# Binder mutations against a Marinomonas DUF2867 protein

The target is a DUF2867 domain-containing protein from Marinomonas.

Target sequence: MNKVIKTELPQDSLLRHRIQPSDFVDCYSVPSNLSPRQATDIVTDFPDWARLLVKIRNSVVSKFGLSSDGPEASDKVGFFPVESENDHELIAGFDDKHLDFRVSVISQDGRVFLSTWVHPHNIGGKIYLKTILPFHILIVRNALVRVHTMSN

Starting minibinder sequence: HSKAEKERRELLKLIIRFVQSMIKNLQQNFEEIVQEEDPEERRELLETLLQATQILYFFTEFVKSQNKGIFAAIFSALASIIKDLINKIKKQLQ

Modelled complex:
Amino acid sequence: MNKVIKTELPQDSLLRHRIQPSDFVDCYSVPSNLSPRQATDIVTDFPDWARLLVKIRNSVVSKFGLSSDGPEASDKVGFFPVESENDHELIAGFDDKHLDFRVSVISQDGRVFLSTWVHPHNIGGKIYLKTILPFHILIVRNALVRVHTMSN
Amino acid sequence: HSKAEKERRELLKLIIRFVQSMIKNLQQNFEEIVQEEDPEERRELLETLLQATQILYFFTEFVKSQNKGIFAAIFSALASIIKDLINKIKKQLQ
């Protein structure tokens, strides 16, 4: 039984302050009583193929030398730096030259909401977003199925 | 063989595992999506799955084209499995 519902970003989400015209925003929800942190930990347990992509990237970067600017990883949940966290919402993500990206996890009224915001800066960012969008949809829906399954 | 050739072979092995894992994930999504009772949502999800699967097919065909011998044969087999899934998705969309 698929309990995942496509819905709108909750009105009280802190993510709303970032949204500009023409930005990508989506939201999905499931029945769950998990806290934002508990749900985020489940959501960022990415599928094997995503973890294999990281290994492939690291292998390529390693072969062509460590960049002297290779970033020290900031503290992250999965791949995403945590931006803010309170009892009701956790926001994580990053900015880069092609796009800005955030996820928001809200737990309220017996539901967990997973929202995604993307602001592309240029044509490269727009192309990237269109390319990854079908994978994004499958990933977020599968993640929320896990959140629902692991509730209680 | 050279150090670079050994490193290339190890990278190709990682890519094979990546494609295999994605195929498994896409196949699992297909089986769940066909169970969706809402016909409009089922169609939207099938179209999403088709787009993802076609992108993987294109990538796999590209990697195949950059290789010879056993690796080209392996990626050819993977591309065939992906194409079979594409055909199943298209049949459901008819």

All structures and binding effects here are computed estimates that still await experimental confirmation.

## 1. Positions 53 and 61

The binder changes from T to V at position 53 and from E to K at position 61. Both original residues sit in its second helix, without lasting target contacts. How does this variant bind compared with the starting sequence?

It is predicted to bind more tightly and becomes the parent sequence. Neither new residue holds a target contact, so the interface does not explain the gain, and neither mutation can be credited alone.

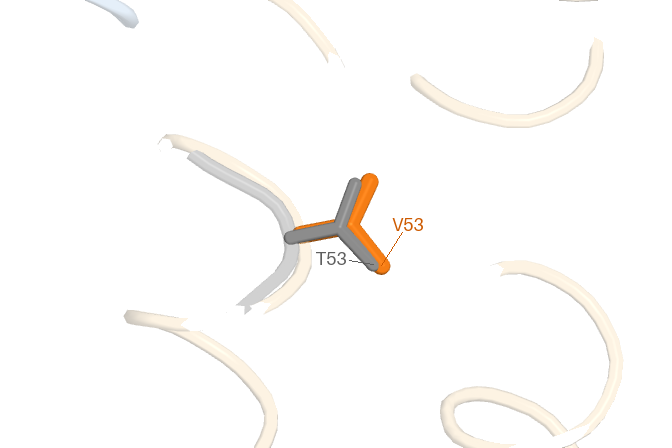
T to V at position 53, with the old side chain gray and the new one orange; target residues, blue in these close-ups, are too distant to appear. In every panel, a dashed line is a polar contact in that particular model; only those that persist from model to model count as bonds in the text.

## 2. Position 14

The mutation is L to Y at position 14, in the binder's first helix, where leucine rests against target I56. Does it hurt binding?

Yes, predicted binding suffers greatly, and the parent sequence stays. Y14 keeps the I56 contact and adds target K55, but its bulky, polar-tipped ring probably fits this hydrophobic spot less well than leucine.

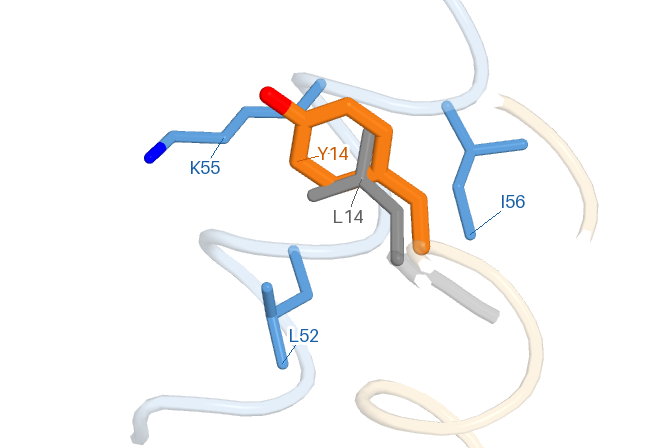
L to Y at position 14, near target L52, K55 and I56.

## 3. Position 52

The mutation is A to R at position 52, in the binder's second helix. Alanine lies against target P134 and F135. Does the change reduce affinity?

Yes, predicted affinity falls sharply, and the mutation is dropped. The variant cannot be placed reliably on the target. A long, charged side chain likely has neither room nor a polar partner in this snug space.

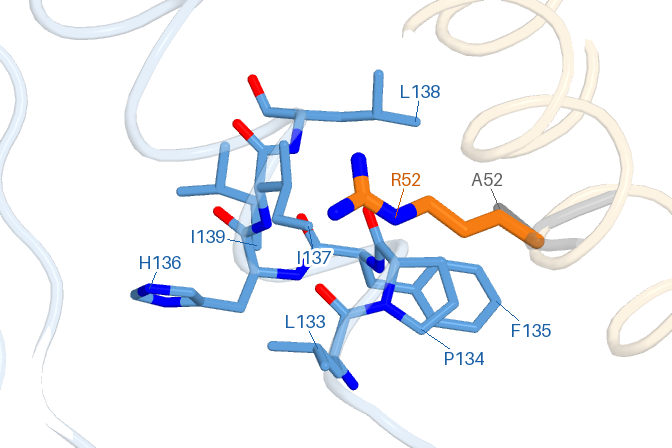
A to R at position 52, overlaid on the parent's pose near target P134, F135 and their neighbors.

## 4. Position 41

The mutation is E to L at position 41, in the binder's second helix, where glutamate forms a salt bridge with target R141. Does it disrupt association?

No, association is predicted to improve, and this becomes the parent sequence. L41 only grazes R141, and binder A52 loses its contact with target P134. These changes do not explain the gain, though salt bridges can be worth little when they must compete with water.

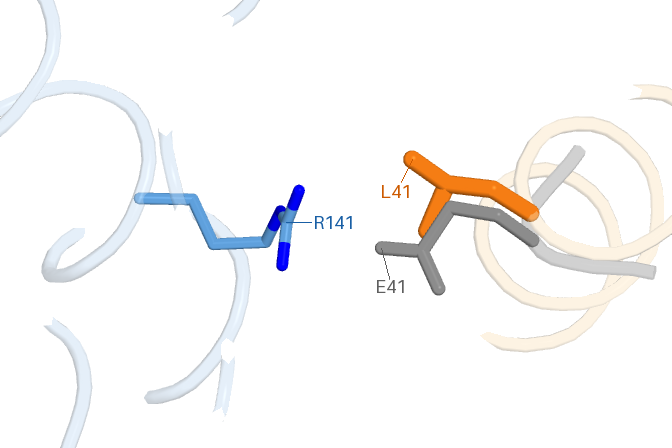
E to L at position 41, beside target R141.

## 5. Position 17

The mutation is R to H at position 17, in the binder's first helix. Arginine touches target L52 and sits near the like charge of target K55. Would this variant bind better or worse than the parent sequence?

Worse, by prediction, so the parent stays. H17 still touches L52, and the charge repulsion is gone, so the contacts leave the loss unexplained. A short, rigid ring may suit this helix position less well than a flexible chain.

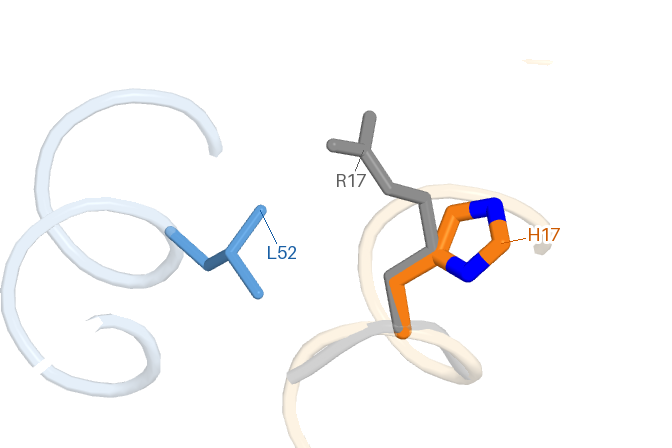
R to H at position 17, beside target L52.

## 6. Positions 18 and 22

The binder's first helix changes from F to Y at position 18 and from M to Y at position 22. F18 meets target W49, L52, L53 and I56, while M22 meets W49 and F135. How does this variant bind compared with the parent sequence?

It is predicted to bind far more weakly and is discarded. No dependable bound arrangement emerges. Extra bulk or buried hydroxyl groups could upset this hydrophobic patch, and either mutation might be responsible.

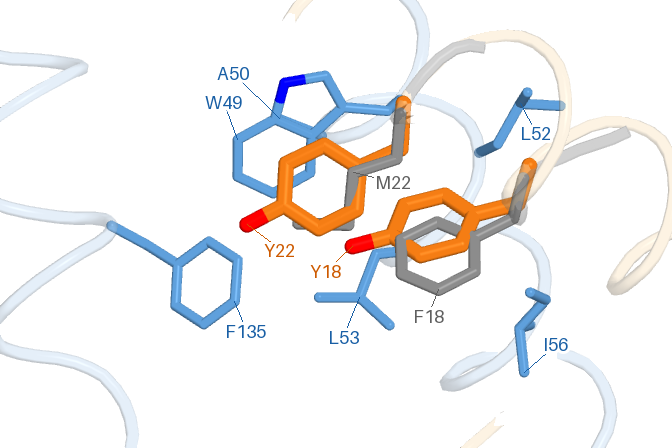
F to Y at position 18 and M to Y at position 22, overlaid on the parent's pose near target W49, L53, I56 and F135.

## 7. Positions 22 and 26

The mutations are M to L at position 22 and L to R at position 26, both in the binder's first helix. M22 contacts target W49 and F135, and L26 brushes L138. Do they hurt binding?

Yes, severely in the prediction, so neither is kept. The variant's placement on the target is uncertain. Branched leucine may fit worse than flexible methionine, or arginine may bring charge too near a nonpolar surface; their effects cannot be separated.

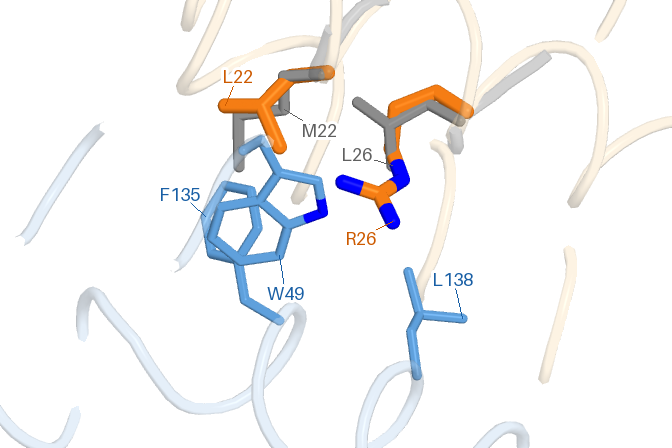
M to L at position 22 and L to R at position 26, overlaid on the parent's pose near target W49, F135 and L138.

## 8. Position 25

The mutation is N to W at position 25, in the binder's first helix. Asparagine touches target W49 and hydrogen-bonds to it. Does the change reduce affinity?

No, predicted affinity rises, and this becomes the parent sequence. W25 gives up the hydrogen bond but spreads across target P47, W49, L138 and I139, while binder A52 regains P134. The broad ring probably covers hydrophobic surface that asparagine leaves open.

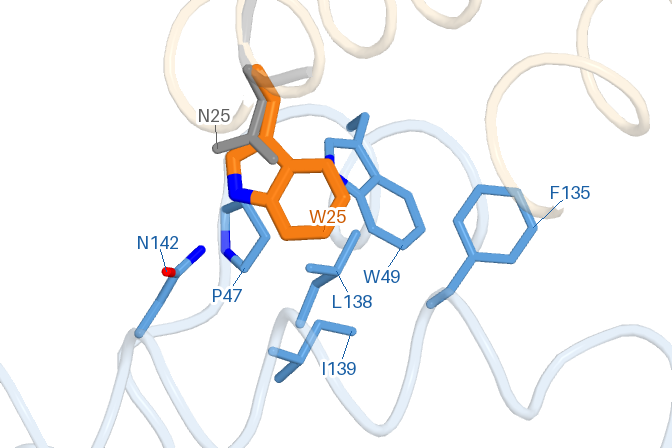
N to W at position 25, among target P47, W49, F135, L138, I139 and N142.

## 9. Positions 36 and 55

The mutations are E to Q at position 36 and I to V at position 55. In a binder loop, E36 touches target N2 and hydrogen-bonds to its backbone. In the second helix, I55 meets target T131 and F135. Do these changes disrupt association?

No, modelled association is about the same, and the parent sequence stays. Q36 only skims target M1 and N2, while V55 keeps isoleucine's partners. The loop's hydrogen bond appears dispensable.

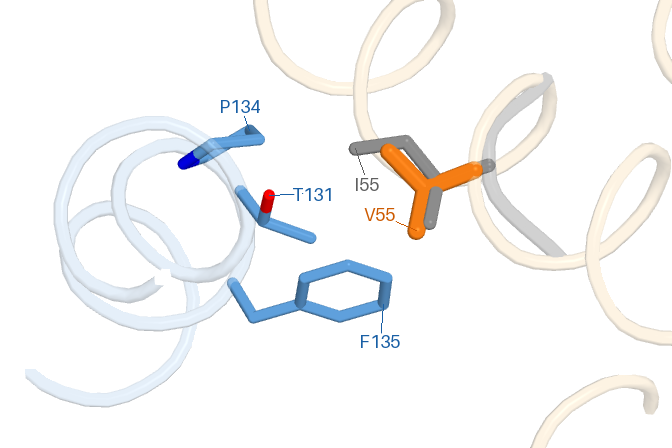
I to V at position 55, near target T131, P134 and F135.

## 10. Positions 17 and 55

The binder changes from R to Q at position 17 and from I to V at position 55. R17 touches target L52, and I55 touches T131 and F135. Would this variant bind better or worse than the parent sequence?

Neither; the predictions are similar, so the parent stays. Both new residues keep those contacts. Since glutamine is tolerated here and histidine is not, flexibility may matter more than charge at position 17.

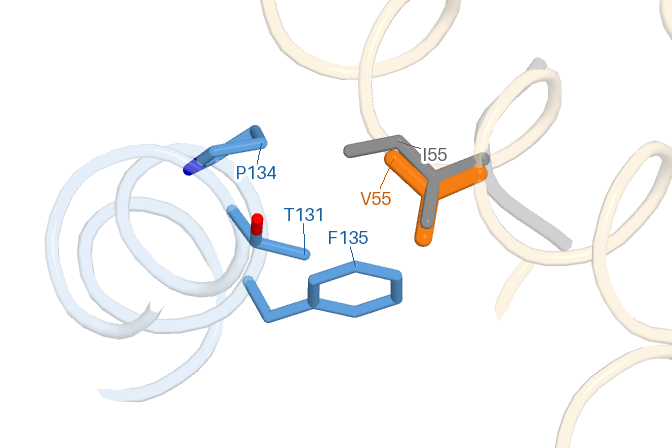
I to V at position 55, beside target T131, P134 and F135.

## 11. Position 55

The mutation is I to L at position 55, where the binder's isoleucine contacts target T131 and F135. How does this variant bind compared with the parent sequence?

It is expected to bind about equally and is not adopted. L55 keeps both partners, although binder A52 loses target P134. The site seems to accept aliphatic side chains of several shapes.

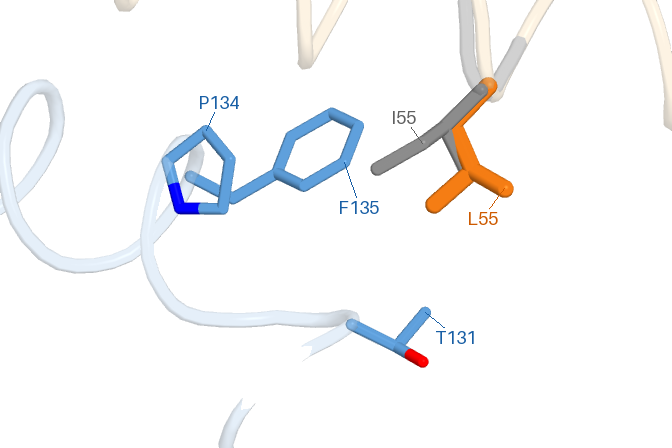
I to L at position 55, near target T131, P134 and F135.

## 12. Position 41

The mutation is L to T at position 41, where the binder's leucine makes only slight contact with target R141. Does it hurt binding?

No, predicted binding is essentially unchanged, and leucine stays. T41 touches R141 just as lightly. The earlier gain here may therefore owe more to removing glutamate than to adding leucine.

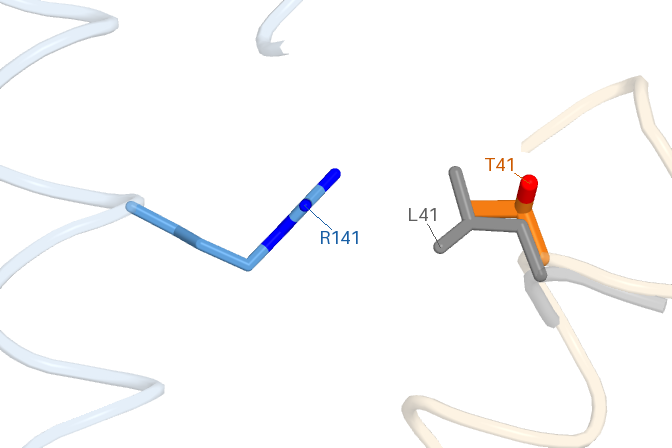
L to T at position 41, beside target R141.

## 13. Positions 33 and 36

The mutations are I to Y at position 33 and E to L at position 36. I33, in the binder's first helix, grazes target M1 and L138, while E36 hydrogen-bonds to the backbone of N2. Do they reduce affinity?

No, computed affinity holds roughly steady, and the parent sequence stays. Y33 settles against L138, L36 only brushes N2, and binder A52 loses target P134. Gains and losses may cancel, or these contacts may matter little.

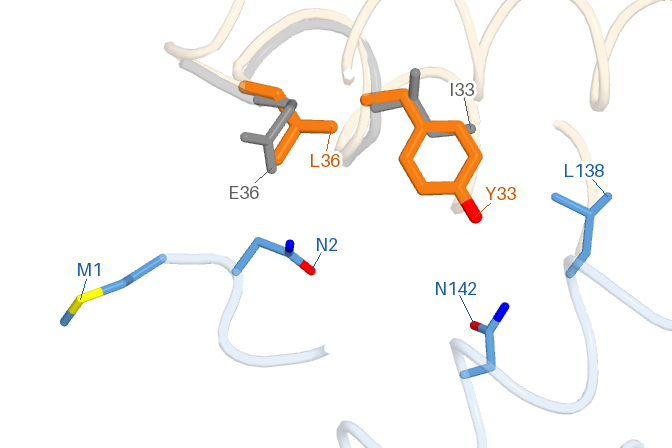
I to Y at position 33 and E to L at position 36, near target M1, N2, L138 and N142.

## 14. Position 7

The mutation is E to Q at position 7, early in the binder's first helix, where glutamate lies against target K63. Does it disrupt association?

No, predicted association is about the same, and glutamate stays. Q7 lacks the charge and makes only faint contact with K63, suggesting that this pairing contributes little.

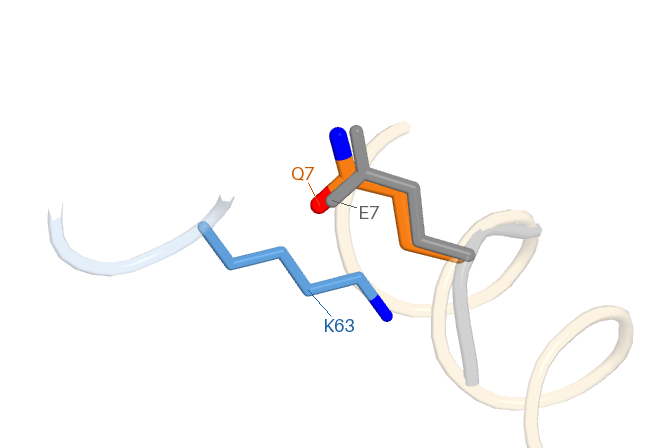
E to Q at position 7, beside target K63.

## 15. Positions 53 and 58

The binder's second helix changes from V to T at position 53 and from F to G at position 58. Neither original residue has a persistent target contact. Would this variant bind better or worse than the parent sequence?

Neither; it is predicted to bind about as well, and the parent stays. The new residues also make no lasting target contact, which probably explains the tolerance, although glycine generally destabilizes helices.

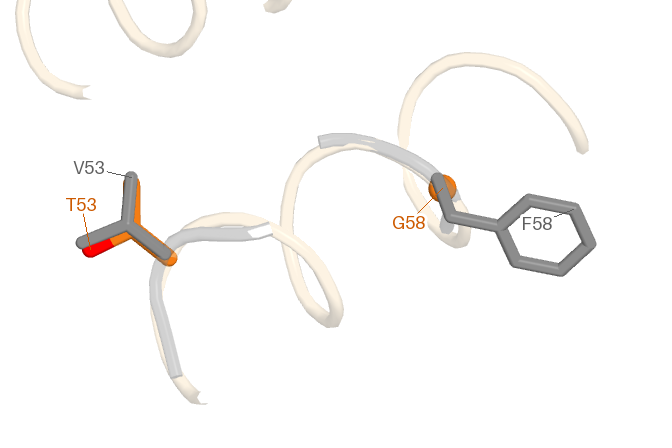
V to T at position 53 and F to G at position 58, with no target residue close enough to show.

## What the predictions favor

The best design is variant 8, with a confidently modelled interface and far better predicted binding than the start. It carries N to W at position 25, E to L at position 41, T to V at position 53 and E to K at position 61.

Final sequence: HSKAEKERRELLKLIIRFVQSMIKWLQQNFEEIVQEEDPELRRELLETLLQAVQILYFFTKFVKSQNKGIFAAIFSALASIIKDLINKIKKQLQ

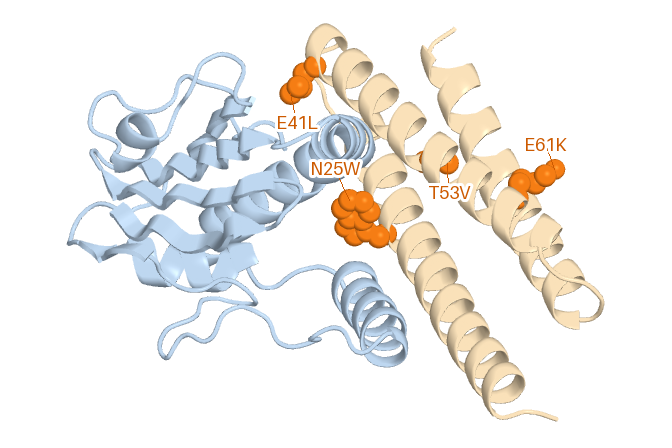
The final complex, with the target pale blue, the binder pale orange and side chains differing from the start as orange spheres.

The predictions favor a closely fitted hydrophobic face. On the binder's first helix, L14, F18 and M22 cover the target's W49, L53, I56 and F135, and a large aromatic at position 25 bridges W49 to L138 and I139. On the second helix, a small residue suits position 52 against target P134 and F135, and isoleucine, valine or leucine suits position 55. Binder L11, I15, S21, N29, L45, T48 and Q51 also make contact, but remain untested.

Toward the edges, the models prefer a flexible side chain at binder position 17 and an uncharged one at 41, while positions 7, 33 and 36 appear tolerant. They disfavor tyrosine at 14, histidine at 17, arginine at 52, tyrosines at 18 and 22 together, and leucine at 22 combined with arginine at 26.